Nanobody substitutions against an XdhC-CoxI domain-containing protein

Target, an XdhC-CoxI domain-containing protein from Halanaerobiales (possibly a single domain of it): MDREIVNKIKSYEGEGDYIALATVISAAGSSPRNIGAQMLVYPNGAISGTVGGGISEAETIEKAQELIKTGKNKKYFFDMSNQEVAKSGGVCGGQVAIFIETIKINN

Starting nanobody, numbered sequentially along the chain: QVKLEESGGGLVQAGRSLRLSCAASEHISSIFLFGWFRQAPGKERESVAVILNRYGETSYADSVKGRFTISRDNAKKTLYLQMNSLKPEDTAVYYCAAQLSSSRAELSWGQGTQVTVSS

Modelled complex:
Amino acid sequence: MDREIVNKIKSYEGEGDYIALATVISAAGSSPRNIGAQMLVYPNGAISGTVGGGISEAETIEKAQELIKTGKNKKYFFDMSNQEVAKSGGVCGGQVAIFIETIKINN
Amino acid sequence: QVKLEESGGGLVQAGRSLRLSCAASEHISSIFLFGWFRQAPGKERESVAVILNRYGETSYADSVKGRFTISRDNAKKTLYLQMNSLKPEDTAVYYCAAQLSSSRAELSWGQGTQVTVSS
């Protein structure tokens, strides 16, 4: 786990047993620039980092908050807007694949 | 910082198979994400297949789904790409890449192996 992510987890003082870590594992256009991008999602929907912005990021936050309630891990596919595809190095259309893991944070 | 060495490329007829290997210098526990990427002449480098090492969770480019399979052998510190039903469009330099757990913003890259698919 990245040192910055570990530090942010350690400094978390909010409610709940879990936070989520989202990782981009595929995107339309498939540019290396986005593969491995990570975003922490807190139980209240606050974030640290990004998975590329846009509608797919908003959907990622929503799914991460659901997973936080259960402590489960899951892969999701989200539709990308044309702007999101362009930022990932694509031309138009497509999906992003994002793996969301939950991390236990209480002592 | 991880050293990656690809092998298994070559010239092959369409419809045939190749298996690519990538040997890593680091223990598997230090690698968060493994992947195969490719770059055809005149094109940008693109993701082909990715595996989250700890979870075994995979993702594939649409153009290779059902034909290519990514896998790894943690004991041998090796990543594989099984490429079946090869097409001329698969002609590219194939790169192995790894994202270390300690530096998730940066991929480490191999030198690449050429795959050429003739019709």

Every structure, gain, loss and neutral effect described here is computed rather than measured.

1. Does the Phe32Leu variant hold on to the target more tightly? Result: Seemingly not; its predicted grip stays similar. In CDR1, Phe32 rests against target Thr23 and Gln38, whereas leucine only grazes Gly36 and Gln38, suggesting that the plain ring adds little. The starting design remains the current lead.

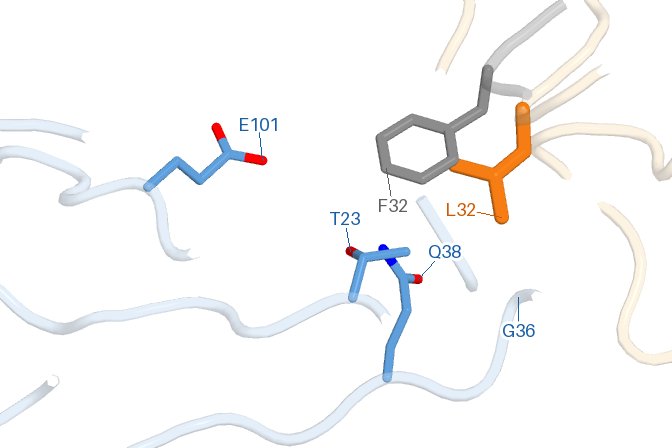
Phe32Leu beside target Thr23, Gly36, Gln38 and Glu101, with the old side chain gray, the new one orange and target residues blue. These views use one predicted model apiece and draw its polar contacts as dashes; the discussion ignores those that don't recur across predictions.

2. In which direction does Arg54Lys push binding? Result: Nowhere much; predicted binding stays put. This CDR2 arginine forms a salt bridge with target Glu101, while lysine keeps the charge but finds no lasting partner. The bridge therefore looks dispensable. The substitution is not kept.

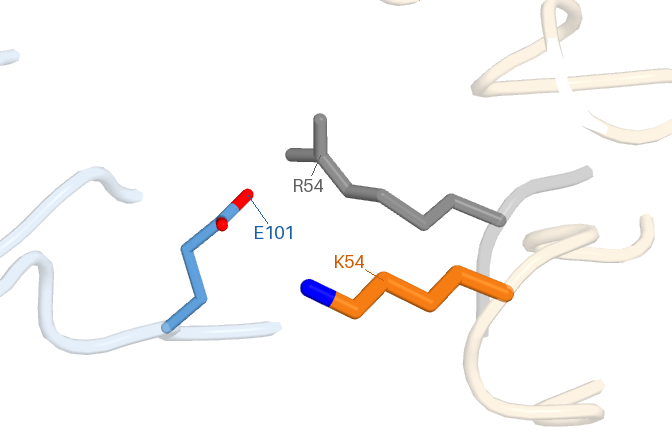
Arg54Lys with target Glu101.

3. Would you expect Glu57Phe to destabilise the binder–target complex? Result: Yes, the modelled complex is greatly destabilised. Glu57 in CDR2 lies against target Lys75 and Phe99 and pairs with the lysine's charge. The candidate has no reliable bound arrangement, perhaps because a large, rigid ring fits this spot poorly.

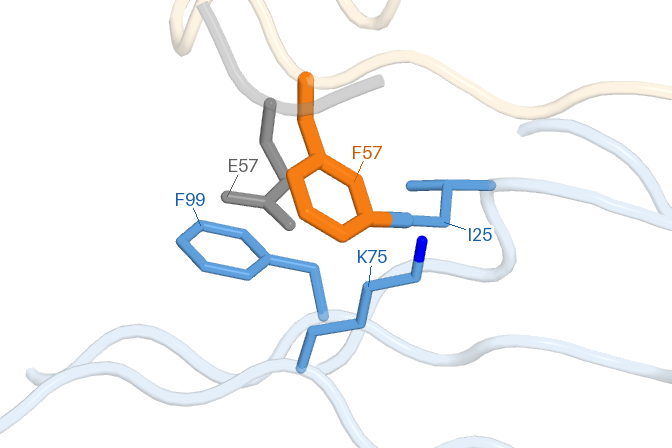
Glu57Phe with target Ile25, Lys75 and Phe99.

4. Would Arg104Glu be a step backward for this binder? Result: Yes, predicted binding worsens. Arg104 in CDR3 touches target Asp2, Ile5 and Gln38, forming a salt bridge with Asp2. The candidate's placement is uncertain, but reversing the charge plausibly turns that attraction into repulsion.

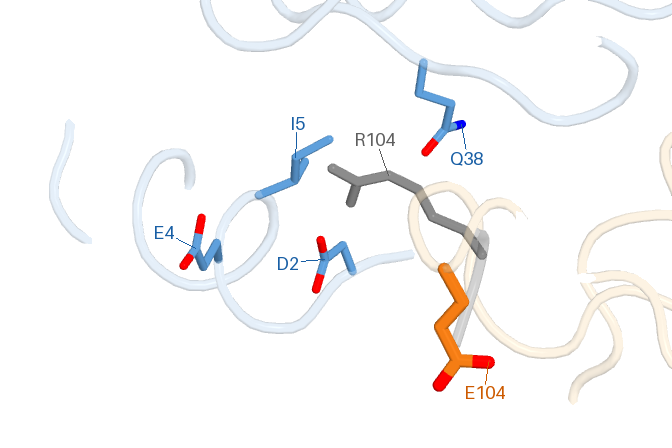
Arg104Glu with target Asp2, Glu4, Ile5 and Gln38.

5. Plainly put, does combining Phe32Tyr and Ser103Phe help or harm binding? Result: It helps, by prediction. Tyr32 keeps the ring's contacts and adds hydrogen bonds to target Thr23 and Glu101. In CDR3, Ser103 scarcely reaches target Asp2, but Phe103 settles among Glu4, Ile5, Lys8, Gln38, Met39, Leu40 and Gly49, a partly hydrophobic patch suited to a ring. Binder Ser102 now touches target Asp2, while Ser101 and Arg104 lose their bonds to it. Neither substitution can be credited alone, and both enter the current lead.

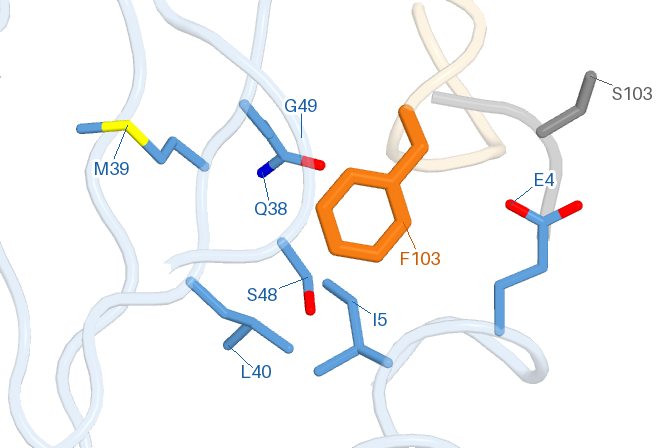
Ser103Phe with target Glu4, Ile5, Gln38, Met39 and Leu40, the old binder overlaid on the new pose.

6. How would you characterise the impact of Leu33Asn with Phe103Leu on the bound state? Result: The computed bound state is strongly destabilised. In the current lead, Leu33 of CDR1 meets target Ile35, and Phe103 covers the patch around target Ile5. The candidate cannot be placed with confidence. Polar asparagine may suit Ile35 poorly, and leucine may underfill the patch, but their effects cannot be separated.

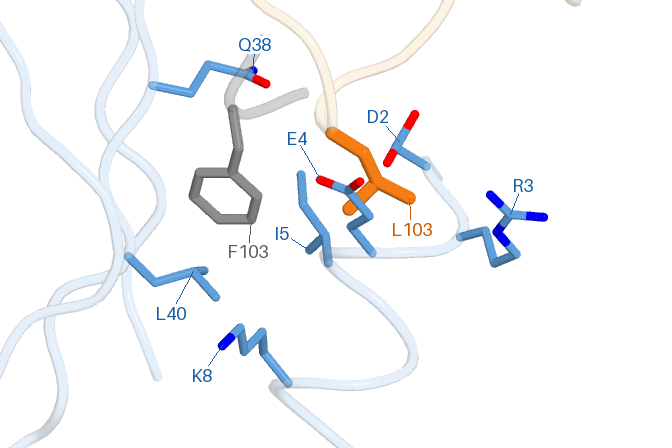
Phe103Leu overlaid on the earlier pose, with target Glu4, Ile5, Lys8, Gln38 and Leu40.

7. Does the Leu33Tyr variant hold on to the target more tightly? Result: Seemingly not; its predicted grip loosens sharply. Leucine makes a hydrophobic contact with target Ile35, whereas tyrosine yields no dependable binding geometry. The site may lack room for a longer, aromatic side chain.

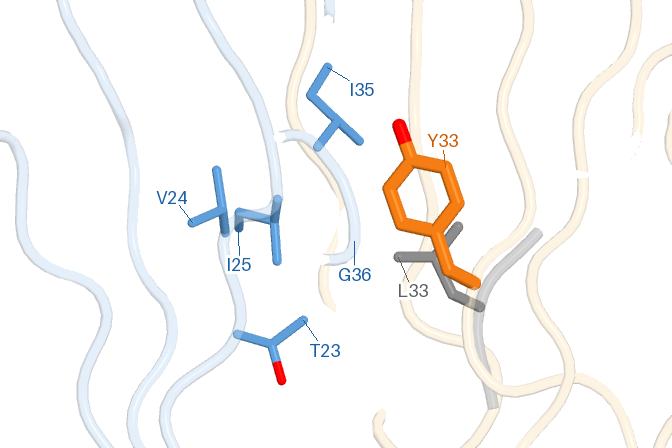
Leu33Tyr with target Thr23, Val24, Ile25, Ile35 and Gly36.

8. In which direction do Glu57Gln and Ser59Arg together push binding? Result: Steeply downward, in the prediction. Glu57 pairs with target Lys75, while Ser59, also in CDR2, nestles against target Ile25 and hydrogen-bonds to its backbone. The new contacts are uncertain. A long, positive arginine might crowd Ile25 or repel Lys75, though the pair does not isolate either substitution.

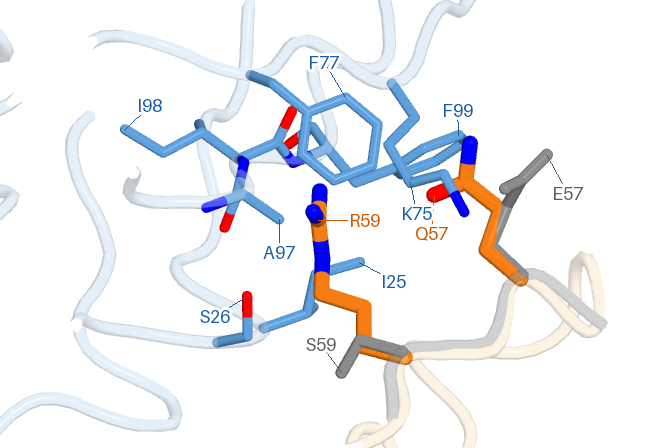
Glu57Gln and Ser59Arg overlaid on the earlier pose, with target Ile25, Ser26, Lys75 and Phe99.

9. Would you expect Leu52Tyr to destabilise the complex? Result: Yes, a large loss of stability is predicted. Leu52 in CDR2 sits against target Ile25 and Phe99, both hydrophobic. With tyrosine no convincing complex emerges, possibly because its bulk and polar hydroxyl disturb that fit.

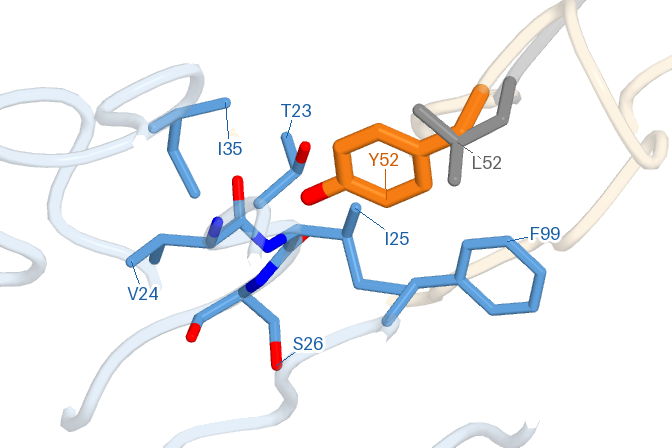
Leu52Tyr overlaid on the earlier pose, with target Thr23, Ile25, Ile35 and Phe99.

10. Would Leu52His be a step backward for this binder? Result: Yes, modelled binding becomes far worse. Histidine is smaller than tyrosine, yet it too leaves the binder's position unresolved. A flat, polar ring seems a poor replacement for leucine against target Ile25 and Phe99.

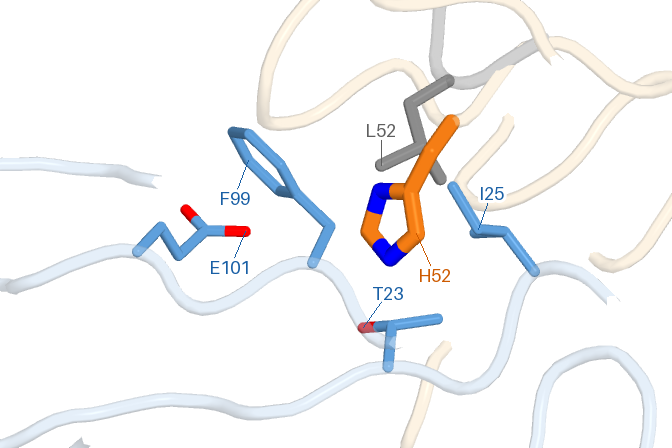
Leu52His overlaid on the earlier pose, with target Thr23, Ile25, Phe99 and Glu101.

11. In plain terms, does Ser101Tyr help or harm binding? Result: It is predicted to help. Serine and tyrosine both merely brush target Asp2, so this CDR3 position's own contacts do not explain the gain. Nearby, the backbones of binder Phe103 and Arg104 gain hydrogen bonds to target Asp2 and Gln38 respectively, while binder Ser102 loses its packing against Asp2. The loop may simply seat better. Tyr101 joins the current lead.

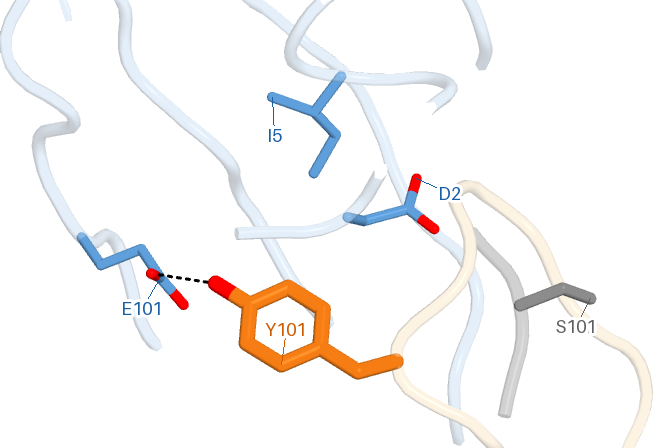
Ser101Tyr with target Asp2, Ile5 and Glu101, the old binder overlaid on the new pose.

12. How would you characterise the impact of Phe103Lys on the bound state? Result: The modelled bound state is destabilised. Phe103 fills a patch that includes target Ile5, Leu21, Met39 and Leu40, whereas lysine only skims target Met1. The binder shifts, and its Arg104 loses hold of target Gln38 and Gly49. A charged side chain is probably costly to bury here, and Phe103 stays.

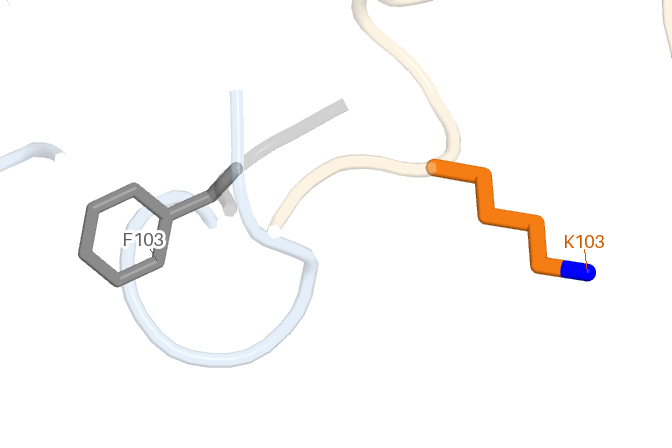
Phe103Lys, with the old binder overlaid on the new pose.

13. Does the Tyr101Leu variant hold on to the target more tightly? Result: Seemingly not; its computed grip stays similar. Leucine, like tyrosine, makes only glancing contact with target Asp2, so neither the ring nor the hydroxyl appears essential. The current lead keeps Tyr101.

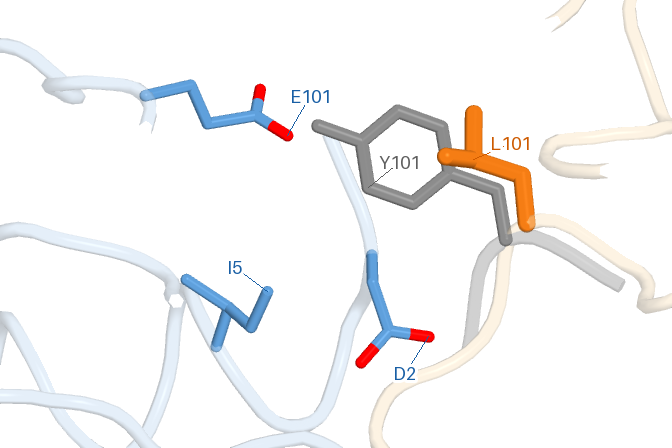
Tyr101Leu with target Asp2, Ile5 and Glu101.

14. In which direction does Leu33Pro push binding? Result: Far downward, according to the prediction. Leucine leans on target Ile35, but the proline candidate has no trustworthy placement. Proline has less reach and constrains the backbone, so it may weaken that contact or distort CDR1.

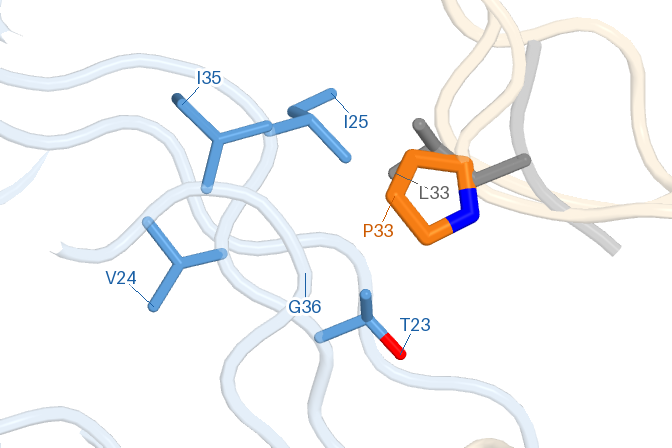
Leu33Pro overlaid on the earlier pose, with target Thr23, Ile25, Ile35 and Gly36.

15. Would you expect Glu57Val to destabilise the complex? Result: No, the complex is predicted to be stabilised. Valine gives up the salt bridge to target Lys75 but still rests against Lys75 and Phe99. A compact nonpolar group may suit the lysine's hydrocarbon stem and the neighbouring ring. This also suggests that Glu57Phe suffers more from size than from lost charge. Val57 joins the current lead.

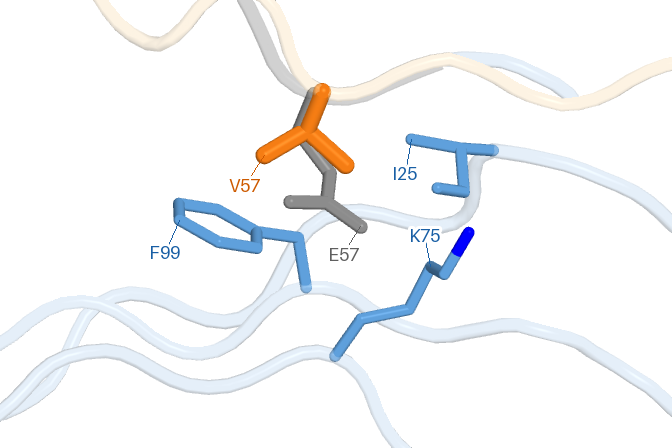
Glu57Val with target Ile25, Lys75 and Phe99.

16. Would Tyr32Phe with Leu52Pro be a step backward? Result: Yes, predicted binding worsens greatly, and no clear binding mode remains. Phenylalanine lacks the hydroxyl that Tyr32 offers target Thr23 and Glu101, while proline may bend CDR2 away from target Ile25 and Phe99. Either or both could be responsible, and neither is kept.

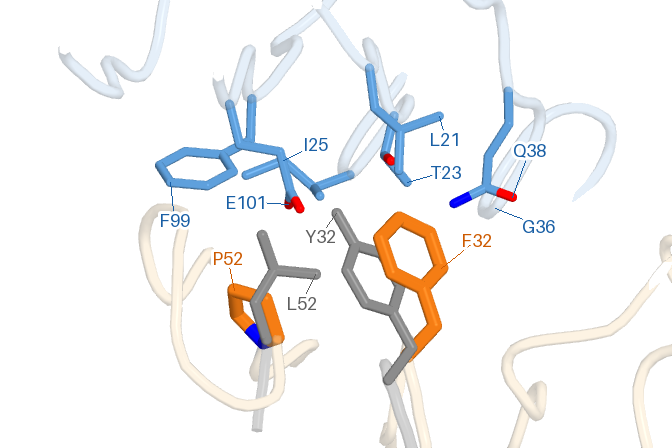
Tyr32Phe and Leu52Pro overlaid on the earlier pose, with target Thr23, Ile25, Phe99 and Glu101.

The best design carries Phe32Tyr, Glu57Val, Ser101Tyr and Ser103Phe. It is predicted to bind far better than the starting nanobody, with moderate confidence in the modelled interface.

Final sequence: QVKLEESGGGLVQAGRSLRLSCAASEHISSIYLFGWFRQAPGKERESVAVILNRYGVTSYADSVKGRFTISRDNAKKTLYLQMNSLKPEDTAVYYCAAQLYSFRAELSWGQGTQVTVSS

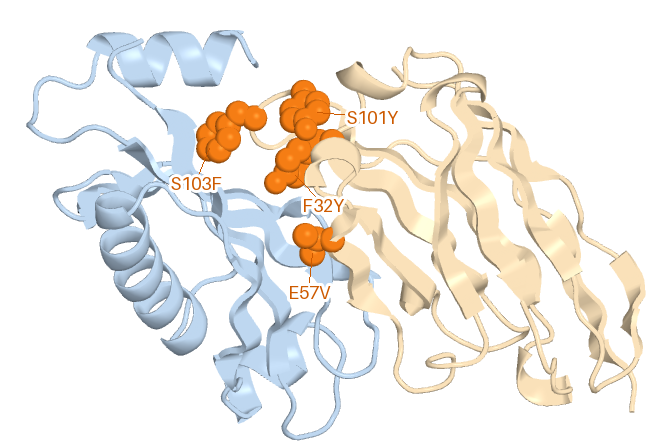
The final complex, with the target pale blue, the binder pale orange and side chains that differ from the start as orange spheres.

What does this target want from a binder? The predictions favour well-fitted hydrophobic side chains: binder Leu33 against target Ile35, Leu52 against Ile25 and Phe99, a compact Val57 against Lys75 and Phe99, and an aromatic Phe103 among Ile5, Leu21, Met39 and Leu40. Binder Tyr32, favoured jointly with Phe103, supplies hydrogen bonds to target Thr23 and Glu101. At binder position 101, tyrosine and leucine serve about equally well.

Positions never varied also support the modelled interface. Binder Phe37 meets target Pro32 and Ile35, while binder Ser47, Tyr55, Thr58 and Gln99 hydrogen-bond to target Ser30, Glu101, Lys75 and Gly36 respectively.

In the binder, the predictions disfavour tyrosine or proline at 33, polar rings at 52, phenylalanine at 57, lysine at 103 and glutamate at 104. Asn33 with Leu103, Gln57 with Arg59, and Phe32 with Pro52 are disfavoured as pairs. The salt bridges from positions 54 and 57 appear expendable.